# Tuning an antibody Fv against a DUF2513 domain-containing protein

The target was a DUF2513 domain-containing protein from Negativicutes, or possibly one domain of it: MKLDYDLIRSLLLMVEEDTDGYINLSVEYFCDKLRTRNHIQIRYHLKYLLDSHFIEGTYTRDAIMDITPLGRNYLDHIRNDTIWNKTKKKLQPLGTVPLTVISQVAASCISSKLGL

The starting antibody Fv paired these heavy and light variable domains: VH: QVQLQQSDAELVKPGASVKISCKASGYDVTHHFMHWAKQKPEQGLEWIGYILFKDSSTKYNEKFKGKATLTADKSSSTAYMQLNSLTSEDSAVYFCKRSGSDHWGQGTTLTVSS VL: DIQMTQSPASLSVSVGETVTITCRASENIDDQLAWYQQKQGKSPQLLVYAASNLEDGVPSRFSGSGSGTQYSLKINSLQSEDFGSYYCQHKYYTPYTFGGGTRLEIK

The site included helical target residues such as Glu28, Tyr29, Asp32, His39, Arg43, Thr60 and Arg61, along with loop residues Ile23 and Leu25. At the start, the heavy chain covered the area around Tyr29, while the light chain mainly faced Arg43, Thr60 and Arg61. Residues are numbered sequentially along each chain, not by an antibody scheme, and CDR denotes a complementarity-determining loop.

All structures and binding outcomes here were computed, and none was measured. Each mutant was built from the best design so far and compared with it.

## 1. Heavy histidine 31 to tryptophan and serine 57 to histidine

Heavy His31 in CDR-H1 rested against target Ile23 and Leu25, and heavy Ser57 in CDR-H2 hydrogen-bonded to target Asp32. With both changed, predicted affinity decreased, and the starting design was retained.

The mutant could not be placed reliably on the target. Both replacements were larger, so crowding was plausible, but neither could be blamed individually.

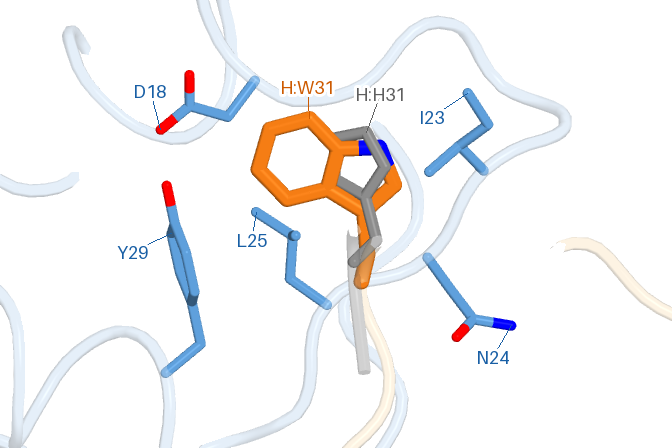
Heavy histidine 31 (gray) to tryptophan (orange), with target Asp18, Ile23, Asn24, Leu25 and Tyr29 in blue. Throughout, dashed lines are the polar contacts of just the one model drawn; the text follows the consensus of the predictions, so the two can differ.

## 2. Light asparagine 53 to histidine

Light Asn53 in CDR-L2 only grazed target Thr60. The histidine mutant was predicted to bind much more tightly and became the best design so far.

Histidine settled against Thr60. Its flat ring probably offered the threonine a broader packing surface than the small amide had, while remaining polar enough to tolerate water.

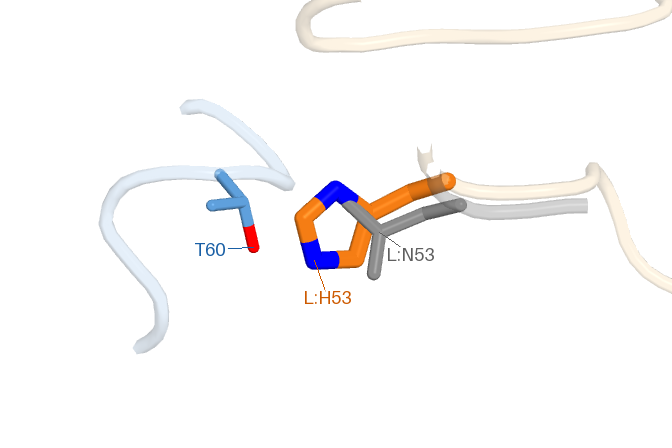
Light asparagine 53 to histidine, beside target Thr60.

## 3. Light alanine 50 to glutamate

Light Ala50, also in CDR-L2, lay against the same target Thr60. Computed binding went down sharply with glutamate, so alanine stayed.

No dependable arrangement of the complex emerged. A long, charged side chain may have fitted poorly where a methyl group had sat, since removing water from a carboxylate is costly without a good partner.

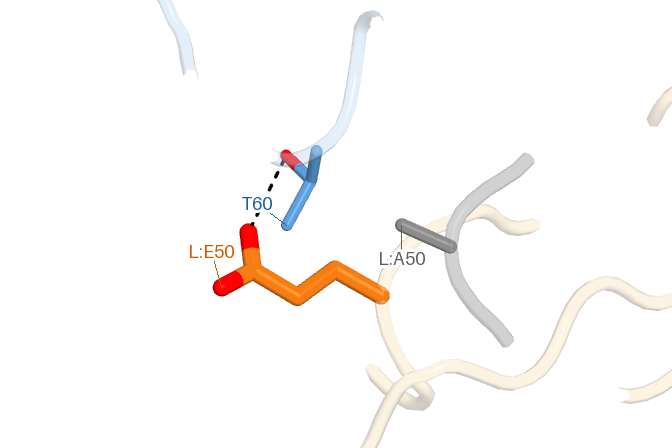
Light alanine 50 to glutamate, near target Thr60.

## 4. Light tyrosine 92 to tryptophan

In CDR-L3, light Tyr92 leaned on target His39 and Arg43 and made a backbone hydrogen bond to Arg43. Predicted affinity increased with tryptophan, and the change was carried forward alongside light His53.

Trp92 kept those contacts, reached target Ile40 and added a backbone hydrogen bond to His39. Elsewhere, heavy Ser57 gained a hydrogen bond to target Arg35. The larger indole ring likely helped by covering more of this helical surface, including the nonpolar isoleucine.

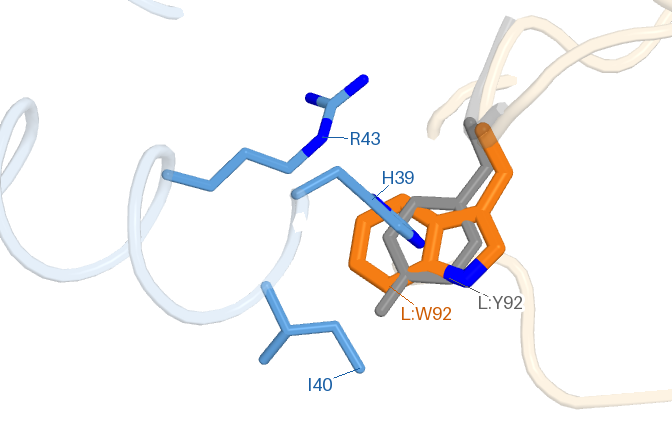
Light tyrosine 92 to tryptophan, with target His39, Ile40 and Arg43.

## 5. Light tyrosine 93 to serine

The neighboring light Tyr93 packed against target His39. Serine left computed binding about the same and was not adopted.

The smaller residue still touched His39, suggesting that this contact did not require an aromatic ring.

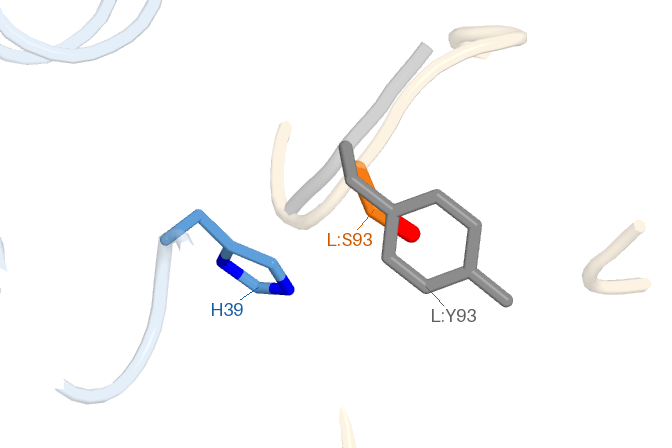
Light tyrosine 93 to serine, next to target His39.

## 6. Heavy lysine 54 to asparagine

Heavy Lys54 in CDR-H2 formed a salt bridge with target Asp18 and a hydrogen bond with target Tyr29. The asparagine mutant was predicted to bind far more weakly and was set aside.

The antibody adopted a different pose, with Asn54 against target Ile40. Short and neutral, asparagine could not reproduce the salt bridge, which had probably helped hold the original orientation.

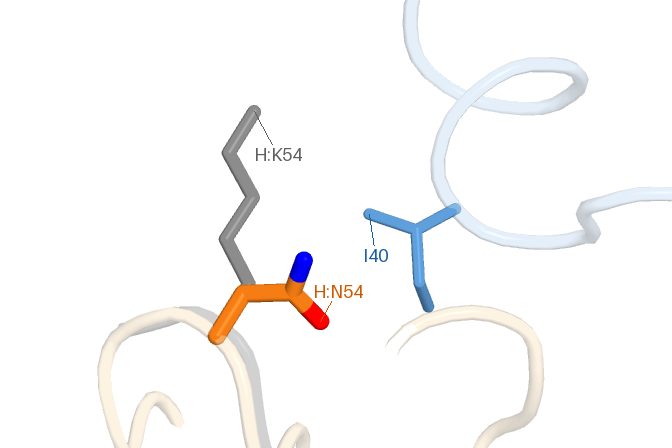
Heavy lysine 54 to asparagine, with target Ile40 and the earlier binder superimposed on the mutant's pose.

## 7. Heavy leucine 52 to lysine

Heavy Leu52 in CDR-H2 sat against target Tyr29. Changing it to lysine caused a large decrease in predicted affinity, and leucine was kept.

The mutant's placement was too uncertain to reveal contacts. A branched hydrocarbon suits an aromatic neighbor, and lysine may have lost that fit while bringing positive charge near target Lys33.

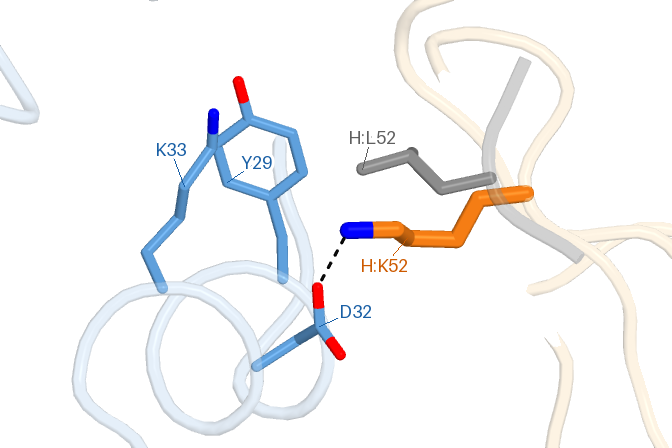
Heavy leucine 52 to lysine, with target Tyr29, Asp32 and Lys33.

## 8. Heavy phenylalanine 33 to leucine and light tryptophan 92 to tyrosine

Heavy Phe33 in CDR-H1 spanned target Glu28, Tyr29 and Asp32, while light Trp92 covered target His39, Ile40 and Arg43. Computed binding went down steeply, and neither change was kept.

No trustworthy pose was found. Restoring tyrosine undid an earlier gain, but previous designs had docked with that residue, so losing the phenylalanine ring probably contributed too. Their shares could not be separated.

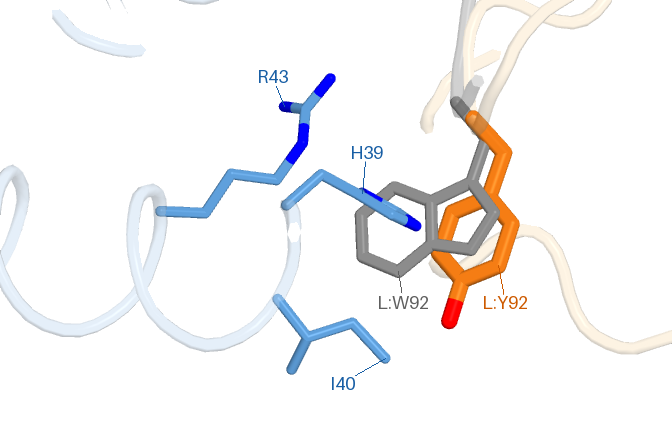
Light tryptophan 92 to tyrosine, overlaid on the earlier design's pose, with target His39, Ile40 and Arg43.

## 9. Light tryptophan 92 to glutamine

This mutant changed only light Trp92, the residue lying across target His39, Ile40 and Arg43. It was predicted to bind much more weakly, so tryptophan remained.

The complex had no well-defined geometry. Glutamine can make the same backbone hydrogen bonds in principle, so the likelier loss was the broad aromatic surface that tryptophan, and to a lesser degree tyrosine, had supplied.

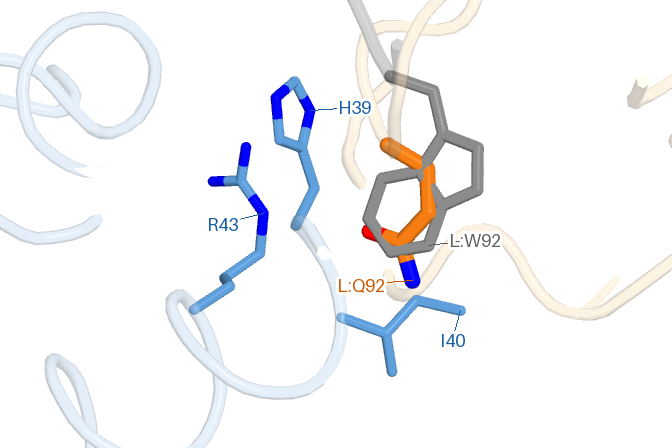
Light tryptophan 92 to glutamine, beside target His39, Ile40 and Arg43.

## 10. Heavy phenylalanine 33 to methionine and glycine 100 to serine

Heavy Phe33 lay over target Glu28, Tyr29 and Asp32, whereas heavy Gly100 in CDR-H3 scarcely reached target Arg61. Predicted affinity decreased greatly, and the pair was dropped.

Met33 retained only the Tyr29 contact. Heavy Ser100 and His32 picked up target Asn24, but heavy His31 lost its packing with target Leu25 and Tyr29, and heavy Lys54 lost its hydrogen bond to Tyr29. Replacing a rigid ring with a flexible chain may have loosened the patch, although serine could also have contributed.

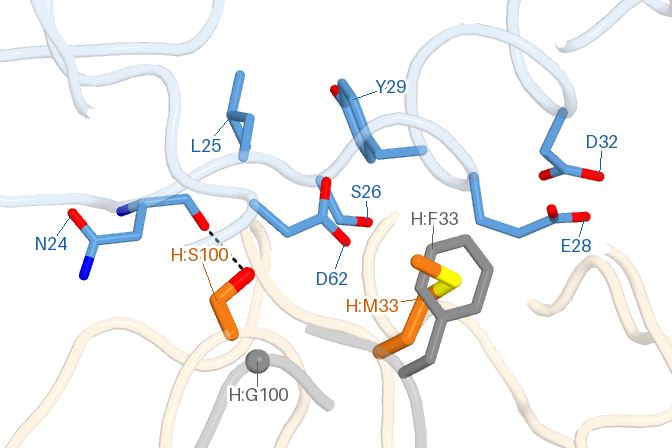
Heavy phenylalanine 33 to methionine and glycine 100 to serine, with target residues including Asn24, Glu28, Tyr29 and Asp32.

## 11. Light alanine 50 to leucine and tyrosine 96 to methionine

Light Ala50 touched target Thr60, and light Tyr96 in CDR-L3 hydrogen-bonded to target Glu28. Together the changes sent computed binding far down, leaving the best design so far in place.

The mutant could not be positioned with confidence. Leucine may have crowded Thr60, and methionine lacked a hydroxyl to offer Glu28. Either effect, or both, could have mattered.

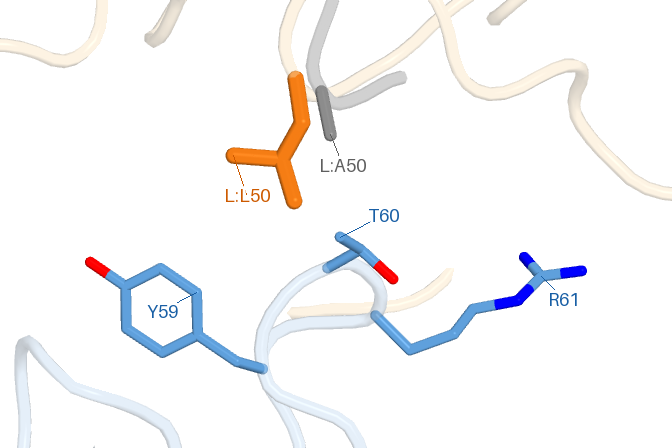
Light alanine 50 to leucine, overlaid on the earlier design's pose, with target Tyr59, Thr60 and Arg61.

## 12. Heavy serine 57 to lysine

Heavy Ser57 now hydrogen-bonded to target Asp32 and Arg35. With lysine there, the antibody was predicted to bind far more weakly, and serine was retained.

Those bonds disappeared, and Lys57 lay close to target Lys33. Charge repulsion probably compounded the loss. A nearby aspartate can make lysine look attractive, but this one had positively charged neighbors.

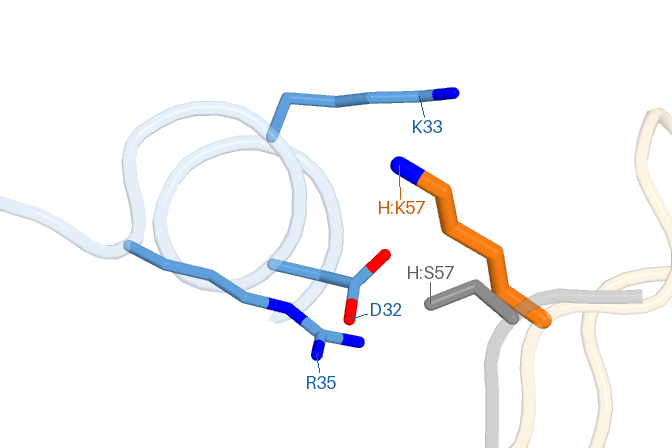
Heavy serine 57 to lysine, near target Asp32, Lys33 and Arg35.

## 13. Heavy phenylalanine 33 to isoleucine and light histidine 53 to asparagine

Heavy Phe33 contacted target Glu28, Tyr29 and Asp32, and light His53 rested on target Thr60. A large decrease in predicted affinity followed, and both changes were discarded.

Ile33 reached only Glu28, while Asn53 hardly met Thr60. Also lost were heavy His31's packing on target Tyr29, heavy Ser57's hydrogen bond to target Arg35 and light Asp30's salt bridge with target Lys47. Reversing the earlier histidine gain could have explained much of the result, so isoleucine's own cost remained uncertain.

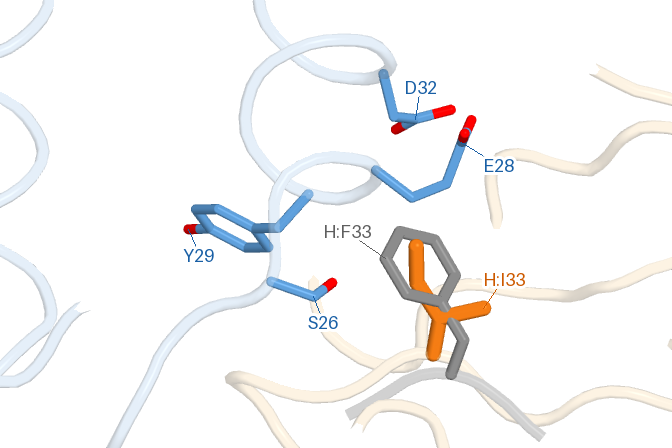
Heavy phenylalanine 33 to isoleucine, with target Ser26, Glu28, Tyr29 and Asp32.

## 14. Heavy aspartate 28 to arginine and glycine 100 to glutamine

Heavy Asp28 in CDR-H1 merely brushed target Ile23, as heavy Gly100 did target Arg61. Computed binding went up, and this mutant became the best design so far.

Arg28 formed a salt bridge with target Asp20 and packed against Ile23. Gln100 hydrogen-bonded to the backbone of target Asn24 and Asp62 and lay against target Ser26. Heavy Lys54 also gained packing with target Tyr29. Both longer side chains seemed to reach unused polar partners, but neither change was tested alone.

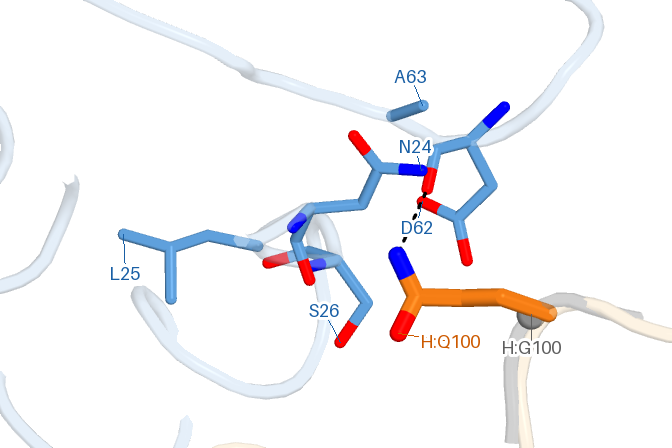
Heavy glycine 100 to glutamine, with target Asn24, Leu25, Ser26, Asp62 and Ala63.

## 15. Light alanine 50 to threonine

Light Ala50 still sat against target Thr60. Predicted affinity was essentially unchanged with threonine, so alanine stayed.

Thr50 preserved the packing and added a hydrogen bond to the backbone of Thr60. That bond may only have repaid the cost of taking the hydroxyl out of water.

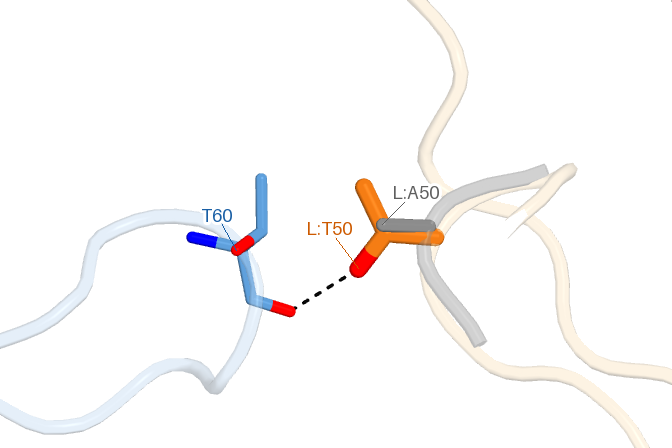
Light alanine 50 to threonine, beside target Thr60.

## 16. Heavy histidine 32 to serine

Heavy His32 in CDR-H1 made only glancing contact with target Asn24. The serine mutant was predicted to bind about as tightly and was not carried forward.

Ser32 had no persistent contact with the target. Histidine had apparently contributed little, despite lying between more involved residues.

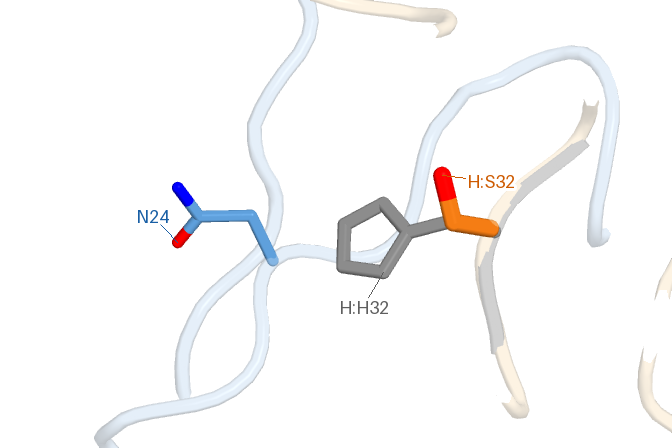
Heavy histidine 32 to serine, near target Asn24.

## 17. Heavy histidine 31 to phenylalanine

Heavy His31 nestled among target Asp18, Ile23, Leu25 and Tyr29. Computed binding held roughly steady with phenylalanine, and histidine was kept.

Phe31 touched the same residues, although heavy Lys54 no longer packed against Tyr29. A flat ring of moderate size seemed to matter more here than its polarity.

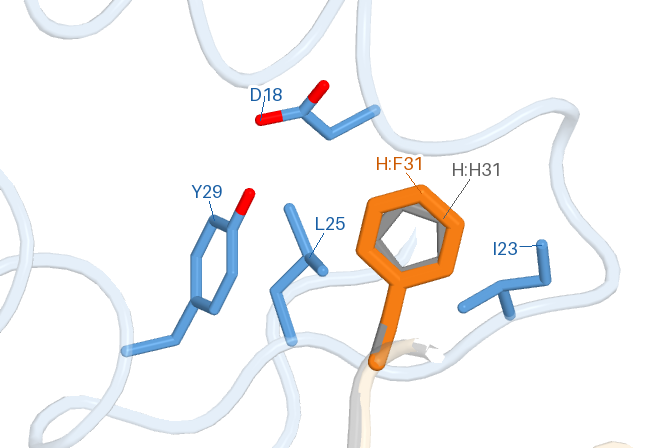
Heavy histidine 31 to phenylalanine, with target Asp18, Ile23, Leu25 and Tyr29.

## The resulting design and what the target favors

The best design overall was mutant 14: VH: QVQLQQSDAELVKPGASVKISCKASGYRVTHHFMHWAKQKPEQGLEWIGYILFKDSSTKYNEKFKGKATLTADKSSSTAYMQLNSLTSEDSAVYFCKRSQSDHWGQGTTLTVSS VL: DIQMTQSPASLSVSVGETVTITCRASENIDDQLAWYQQKQGKSPQLLVYAASHLEDGVPSRFSGSGSGTQYSLKINSLQSEDFGSYYCQHKWYTPYTFGGGTRLEIK

It carried heavy aspartate 28 to arginine, heavy glycine 100 to glutamine, light asparagine 53 to histidine and light tyrosine 92 to tryptophan. It was predicted to bind far more tightly than the starting antibody, with a confidently modelled interface.

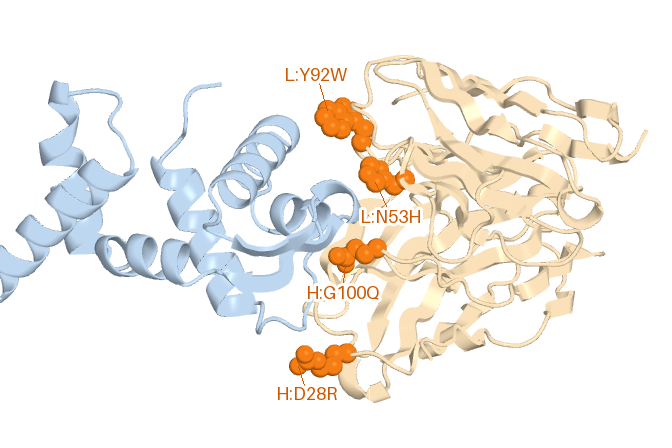
The final complex, with the target pale blue, the antibody pale orange and the side chains that differ from the start as orange spheres.

The predictions favored rings against the target's helices. The clearest cases were light His53 on target Thr60 and light Trp92 across target His39, Ile40 and Arg43. Around target Tyr29, they favored heavy Leu52, histidine or phenylalanine at heavy 31, and probably heavy Phe33, which was never changed alone.

Around this packing, they favored matched polar partners: heavy Lys54 for target Asp18, small heavy Ser57 for target Asp32 and Arg35, and, as a pair, heavy Arg28 for target Asp20 and heavy Gln100 for the target backbone. The final model also joined heavy Tyr50 and light Tyr96 to target Glu28, light Asp30 to target Lys47, and light Glu55 and Asp56 to target Arg61, though no mutant isolated those contacts.

Serine was tolerated at light 93 and heavy 32, and light 50 accepted either alanine or threonine. The predictions argued against glutamate at light 50, lysine at heavy 52 or 57, and giving up the long positive side chain at heavy 54 or the aromatic ring at light 92.